User: Which surface does this nanobody cover on its target, a glutaredoxin family protein from Bacillaceae?

Target: MEQVTLFTITSCIDCYKMKQHLKVRNIPFVEVNVMEQPERLKDLIKVAGECQVPFLLKGKEVLFLEDLS

Starting nanobody: QVQLVESGGGLVQTGDSLRLSCAASGRIDSIDTMGWFRQAPGKERELVAAITWVDGTTYYADFAKGRFTISRDNAKNMLYLRMSSLKPEDTAVYYCAALLVFEEDGKPYMSIYWGQGTQVTVSS

Predicted complex (target, then binder):
């Protein structure tokens, strides 16, 4: 199974809410906050265009919470 | 939207030094992090080094540690990569990248922008 990655920024209310929602649904994820760790820039190579934060990545696909039913 | 223009690439010999530059223009106030990537023929693009724009926190890939230095000049909106002790395996197209974090209609967004790349060729 491909890893679900949650992309966040610092001081983001919607990011906090998304993390709580994923935890309540027992959906495992790895959080990437590129503002705190510049090495995480490598995790954005596959991302195209402008993405509303927070967003999820699974393989090459950008996903939103509704896509994880 | 950000435009990134790399310069400073070229043909050099093993052991030489080279400084790459990247000029940023456009929505520069939204830049959070910039970095250098490289892509050799037949290989995937890989991170070389990155720097957070405001506080200057750096990262270097293992192959770059001790040989490459990333820096920025916030007043001129310039990103630099000083490469020393160059080896043939450093031959690649080097790309400047910028991560933008911005708000639109009260909602946060991020986007990554790329330059067109500059060729670095290191002969043995």
């Amino acid at each position: 199974m491909e890893q679900v990655t949650l992309f966040t920024i610092t001081s983001c209310i919607d990011c906090y809410k998304m993390k709580q929602h994923l935890k309540v649904r027992n959906i495992p994820f790895v959080e990437v906050n590129v503002m705190e760790q510049p090495e995480r820039l490598k995790d954005l190579i596959k991302v195209a265009g402008e993405c509303q934060v927070p967003f999820l990545l699974k393989g090459k696909e950008v996903l939103f919470l509704e896509d994880l039913s | 939207q950000v435009q990134l223009v790399e310069s400073g690439g070229g043909l050099v010999q093993t052991g030489d030094s080279l400084r790459l530059s990247c000029a940023a223009s456009g929505r520069i106030d939204s830049i959070d992090t910039m970095g250098w990537f490289r892509q050799a023929p037949g290989k995937e693009r890989e991170l070389v080094a990155a720097i957070t724009w405001v506080d200057g926190t750096t990262y270097y890939a293992d192959f770059a540690k001790g040989r490459f230095t990333i820096s920025r000049d916030n007043a001129k909106n310039m990103l630099y990569l000083r490469m020393s002790s160059l080896k043939p395996e450093d031959t690649a197209v080097y790309y400047c990248a910028a991560l933008l974090v911005f708000e639109e209609d009260g909602k946060p967004y991020m986007s990554i922008y790329w330059g067109q790349g500059t060729q670095v060729t290191v002969s043995s």

Reply: It covers a helical patch around target Pro38, Leu41 and Leu44, plus nearby loops including Gly49 to Val53. The nanobody's framework and CDR2 meet the helix, CDR1 reaches target Met35, and CDR3 makes backbone hydrogen bonds with target Cys51 and Val53. Numbering is sequential along each chain, not by antibody convention. All structures and outcomes here are computed, not measured.

User: Binder Thr58 in CDR2 only grazes target Pro38. What does p.Thr58Met do?

Reply: Predicted affinity holds steady, so the starting design remains the current lead. Methionine also just brushes Pro38, which suggests a peripheral position.

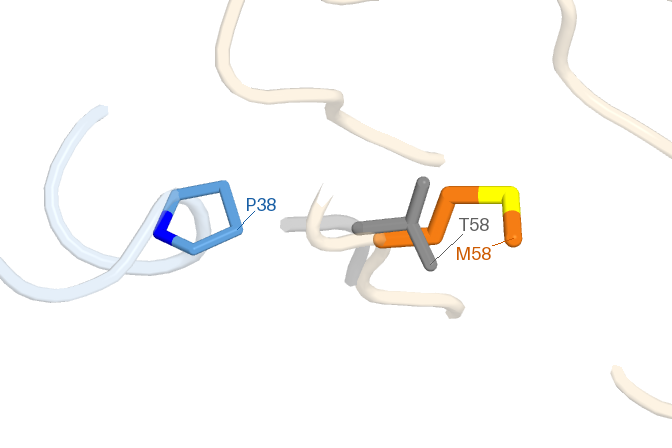
The p.Thr58Met swap beside target Pro38, with the old side chain gray, the new one orange and target residues blue. Throughout, dashed lines are the polar contacts of just the one model drawn; the discussion ignores those that don't recur across predictions.

User: In CDR3, Phe102 rests against target Glu50. How about p.Phe102Leu?

Reply: This variant underperforms in silico and is dropped. Leucine finds no lasting contact with the target, probably because it lacks the ring's reach and flat face.

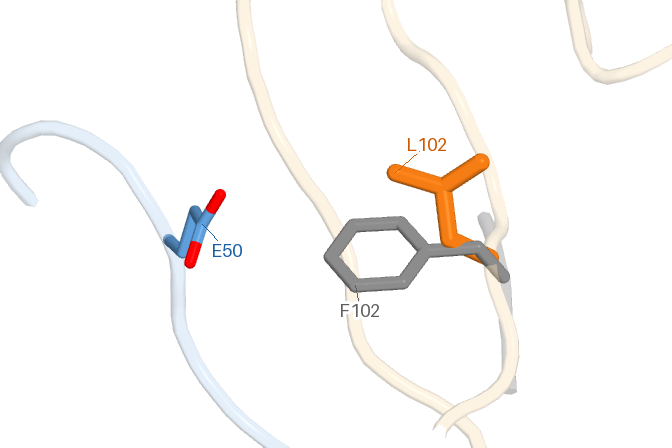
The p.Phe102Leu swap beside target Glu50.

User: What about p.Ile112Asp, where the CDR3 isoleucine touches target Leu41?

Reply: Predicted affinity falls sharply, and the swap is discarded. No reliable pose emerges, so new contacts are unknown. A charge beside a hydrophobic patch would plausibly lose water with nothing to compensate.

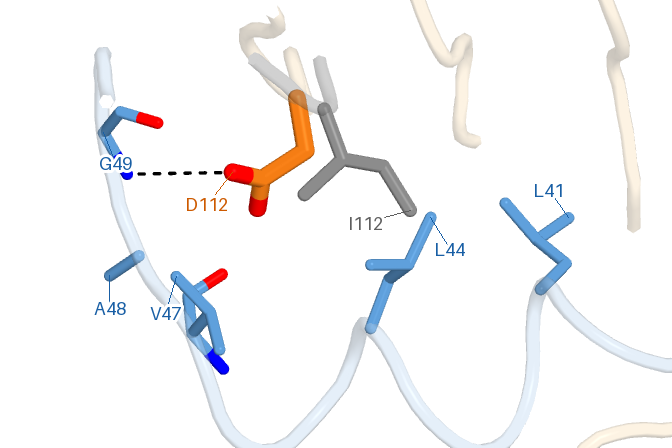
The p.Ile112Asp swap near target Leu41 and Leu44.

User: Back at binder Phe102, against target Glu50, what happens with p.Phe102Trp?

Reply: It outperforms the starting design in silico and becomes the current lead. Tryptophan keeps the Glu50 contact, binder Tyr113 gains a hydrogen bond to that glutamate, and binder Glu104 no longer holds a like charge near it. Together with the leucine result, this suggests that a broad aromatic face suits the site.

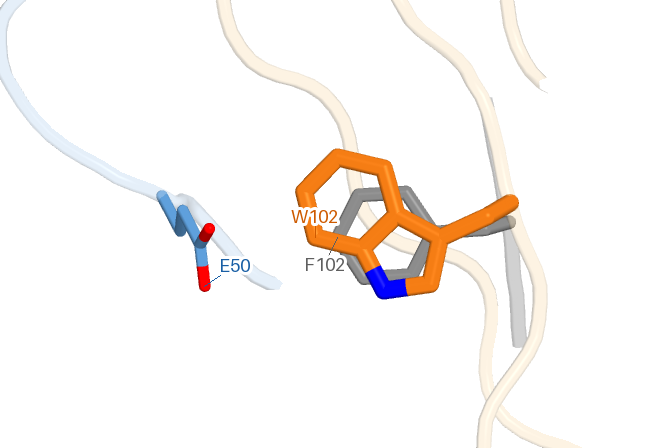
The p.Phe102Trp swap beside target Glu50.

User: Ser111 in CDR3 hydrogen-bonds to the backbone of target Gly49 and touches Glu50. How does p.Ser111Arg fare?

Reply: It comes out level in silico and is not kept. Arginine lies against both residues, but the hydrogen bonds from binder Ser111 and Tyr113 disappear. Positive charge near Glu50 may offset that loss, though no salt bridge is modelled.

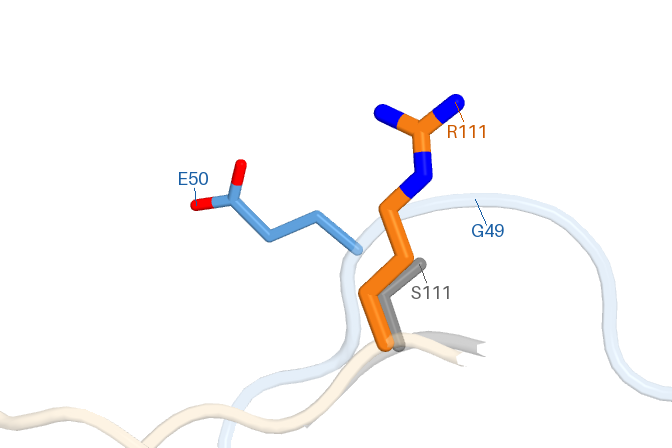
The p.Ser111Arg swap with target Gly49 and Glu50.

User: And p.Tyr109Leu, replacing a CDR3 ring that lies on target Cys51 and Gln52?

Reply: Predicted affinity falls, so tyrosine stays. Leucine retains Gln52 but loses Cys51, and binder Tyr113 loses its hydrogen bond. The ring probably covers this target loop more fully.

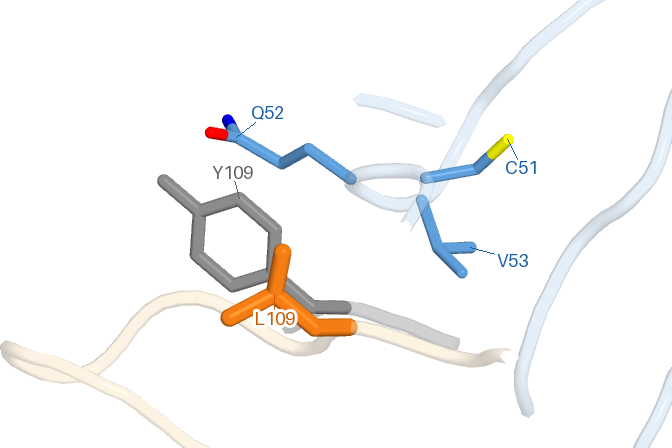
The p.Tyr109Leu swap with target Cys51, Gln52 and Val53.

User: In the current lead, CDR3's Lys107 forms a salt bridge with target Asp14 and touches Gln52. What does p.Lys107Arg do?

Reply: Little changes in predicted affinity, and lysine remains. Arginine keeps the Gln52 contact without the salt bridge, so that bridge may contribute little.

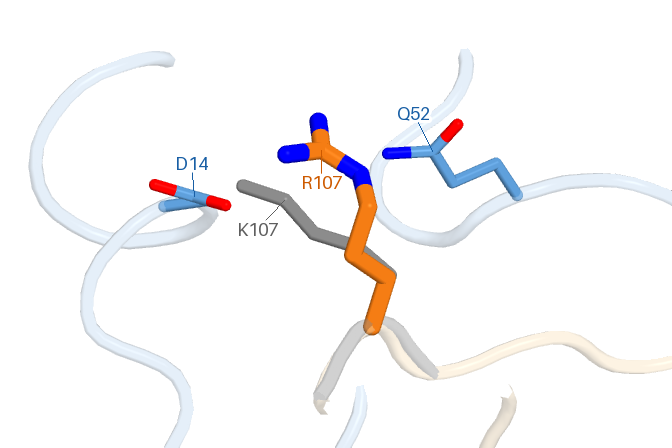
The p.Lys107Arg swap with target Asp14 and Gln52.

User: What if p.Ser111Ile replaces the binder serine bonded to target Gly49?

Reply: The variant underperforms in silico and is set aside. Isoleucine touches target Gly49 and Glu50, but the same hydrogen bonds go as with arginine, and binder Tyr109 leaves target Cys51. A branched, nonpolar side chain seemingly offers nothing in return.

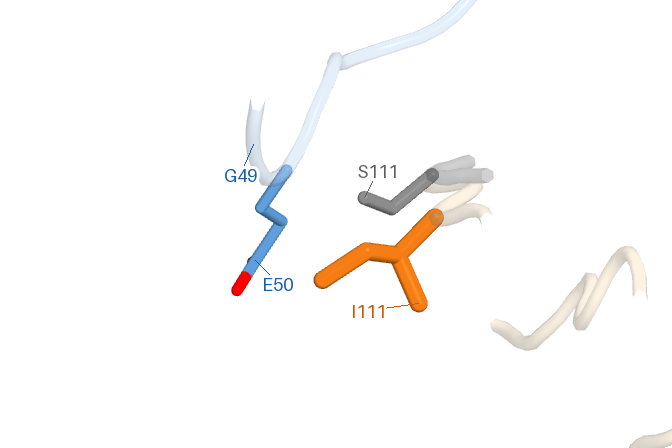
The p.Ser111Ile swap with target Gly49 and Glu50.

User: Leu99 in CDR3 sits against target Val34 and Leu44. What follows from p.Leu99Glu?

Reply: A large fall in predicted affinity, so leucine stays. The complex cannot be modelled with confidence. The likely cost is burying a carboxylate among hydrophobic side chains.

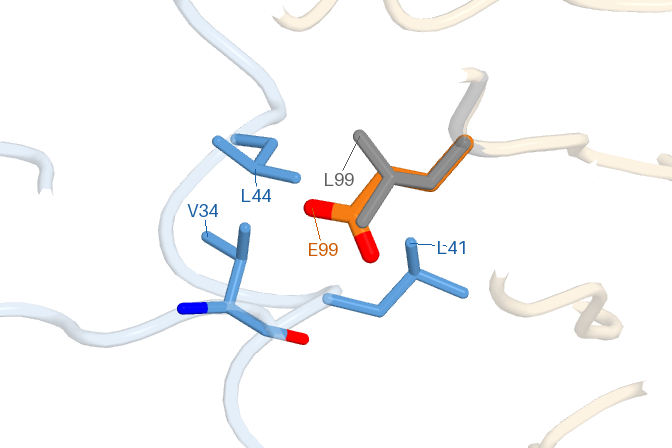
The p.Leu99Glu variant laid onto the earlier design's pose, with target Val34, Leu41 and Leu44.

User: Binder Ile112 now touches target Leu41 and Leu44. How does p.Ile112Trp compare?

Reply: It underperforms the current lead in silico and is dropped. Tryptophan reaches both leucines, but binder Thr33 loses target Pro38 and binder Tyr113 loses its hydrogen bond. Extra bulk may shift the binder, so size seems to matter alongside hydrophobicity.

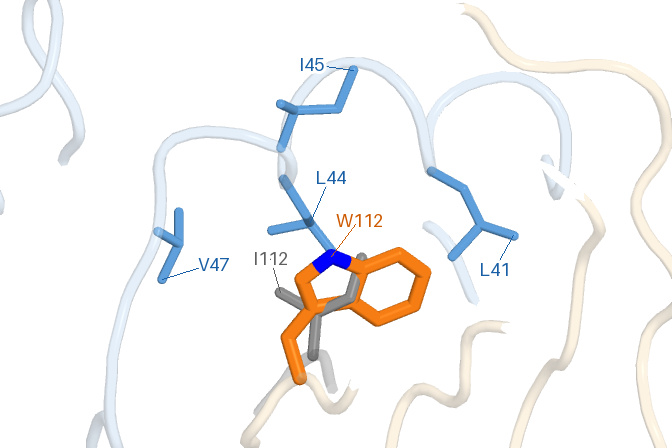
The p.Ile112Trp swap with target Leu41, Leu44, Ile45 and Val47.

User: In CDR2, Tyr59 lies against target Pro38 and Glu39. What about p.Tyr59Phe?

Reply: Predicted affinity is about the same, and the swap is not adopted. Phenylalanine keeps only the Glu39 contact, and the hydroxyl appears dispensable.

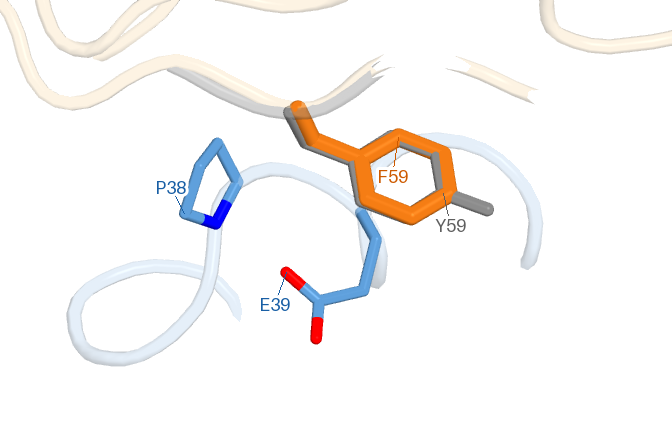
The p.Tyr59Phe swap with target Pro38 and Glu39.

User: And p.Ser111Glu, at the binder serine that meets target Gly49 and Glu50?

Reply: Here predicted affinity falls, so serine stays. Glutamate touches both residues but gives up the hydrogen bonds from binder Ser111 and Tyr113. It also sits close to target Glu50, as does binder Glu104, so repulsion probably adds to the cost.

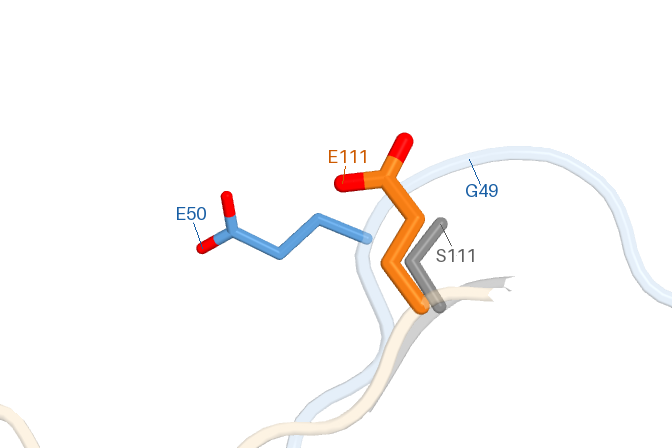
The p.Ser111Glu swap with target Gly49 and Glu50.

User: Met110 in CDR3 nestles among target Val34, Val53 and Phe55, its backbone bonded to Cys51. What does p.Met110Ile change?

Reply: The variant roughly ties in silico, and methionine is retained. Isoleucine preserves all those contacts, suggesting that the site accepts more than one hydrophobic shape.

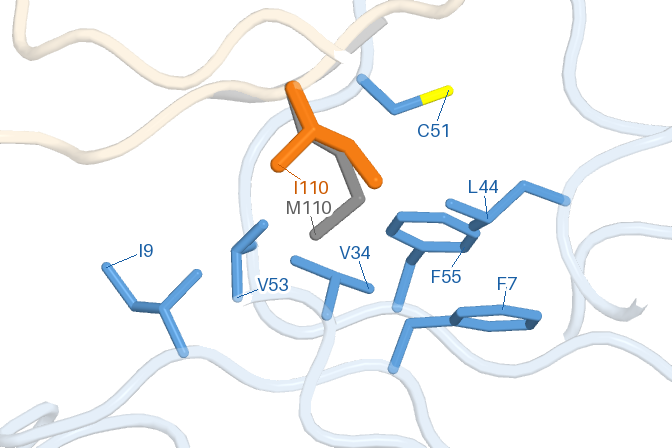
The p.Met110Ile swap among target residues including Val34, Cys51, Val53 and Phe55.

User: Returning to binder Tyr59, on target Pro38 and Glu39, how does p.Tyr59His fare?

Reply: Predicted affinity rises, making this the current lead, with Trp102 carried along. Histidine touches Pro38 alone. Binder Arg45, Leu47 and Leu99 gain contacts with target Ile45, Pro38 and Leu41 respectively, while binder Thr33 and Phe37 lose some. Since phenylalanine makes little difference, the smaller, polar ring may be what lets the binder settle differently on the helix.

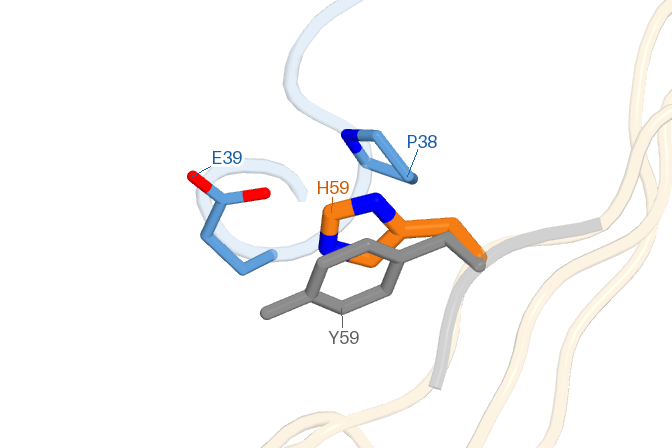
The p.Tyr59His swap with target Pro38 and Glu39, the old binder laid onto the new pose.

User: Glu104 in CDR3 now has no stable target contact. What about p.Glu104Arg?

Reply: Predicted affinity barely moves, so the current lead stands. Arginine forms a salt bridge with target Glu50, while binder Ser111 loses its contact there. The two effects may cancel.

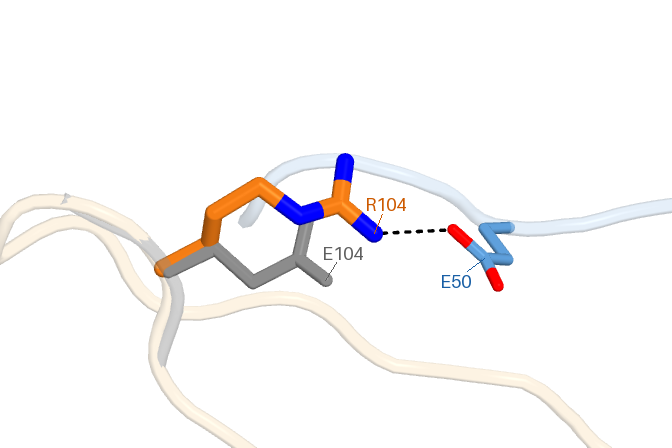
The p.Glu104Arg swap beside target Glu50.

User: Binder Lys107 still pairs with target Asp14 and touches Gln52. What does p.Lys107Arg do with binder His59 present?

Reply: It again makes no clear difference in silico and is not kept. This time arginine holds both the salt bridge and the Gln52 contact, so either positive residue seems to serve.

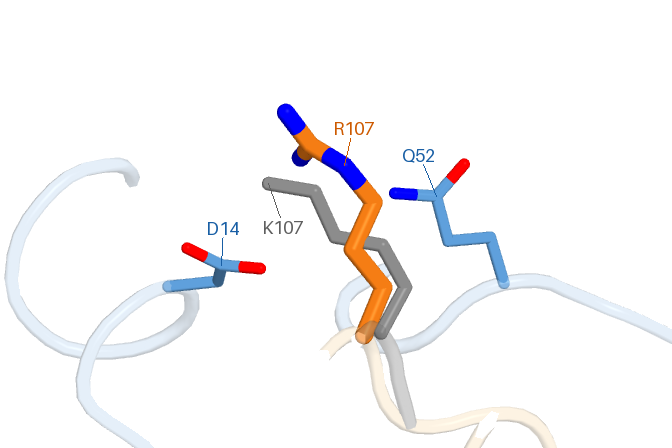
The p.Lys107Arg swap beside target Asp14 and Gln52.

User: Asp32 in CDR1 now only skims target Met35. What happens with p.Asp32His?

Reply: This variant outperforms the current lead in silico and replaces it. Histidine rests against Met35, while binder Val101 and Met110 regain target Ile9 and Leu44 respectively. A largely neutral ring probably suits methionine's nonpolar side chain better than a carboxylate does.

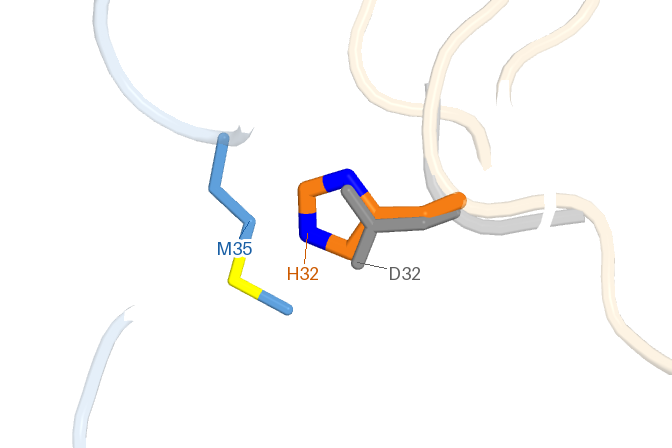
The p.Asp32His swap beside target Met35.

User: Which design is best overall?

Reply: The one combining p.Phe102Trp, p.Tyr59His and p.Asp32His. It far outperforms the starting nanobody in silico, and its interface is predicted with confidence.

Final nanobody: QVQLVESGGGLVQTGDSLRLSCAASGRIDSIHTMGWFRQAPGKERELVAAITWVDGTTHYADFAKGRFTISRDNAKNMLYLRMSSLKPEDTAVYYCAALLVWEEDGKPYMSIYWGQGTQVTVSS

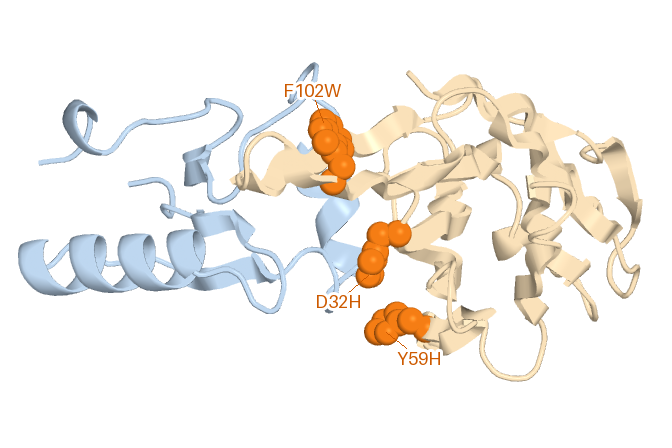
The whole final complex, with the target pale blue, the binder pale orange and side chains that differ from the start as orange spheres.

User: What does this target want from a binder?

Reply: The predictions favor a hydrophobic core, with binder Leu99, Ile112 and methionine or isoleucine at 110 covering target Val34, Leu41, Leu44 and Val53, beside CDR3's backbone hydrogen bonds. Along the target loop from Gly49 to Gln52, they favor broad aromatics, binder Trp102 and Tyr109, with serine at 111, where arginine is also tolerated. Histidines are preferred at binder positions 32 and 59, facing target Met35 and Pro38.

They argue most strongly against acidic residues at binder positions 99 and 112. They also disfavor tryptophan at 112, leucine at 102 or 109, and isoleucine or glutamate at 111. Gaining or losing a salt bridge at binder 104 or 107 leaves predicted affinity about level, so well-fitted packing appears to matter more.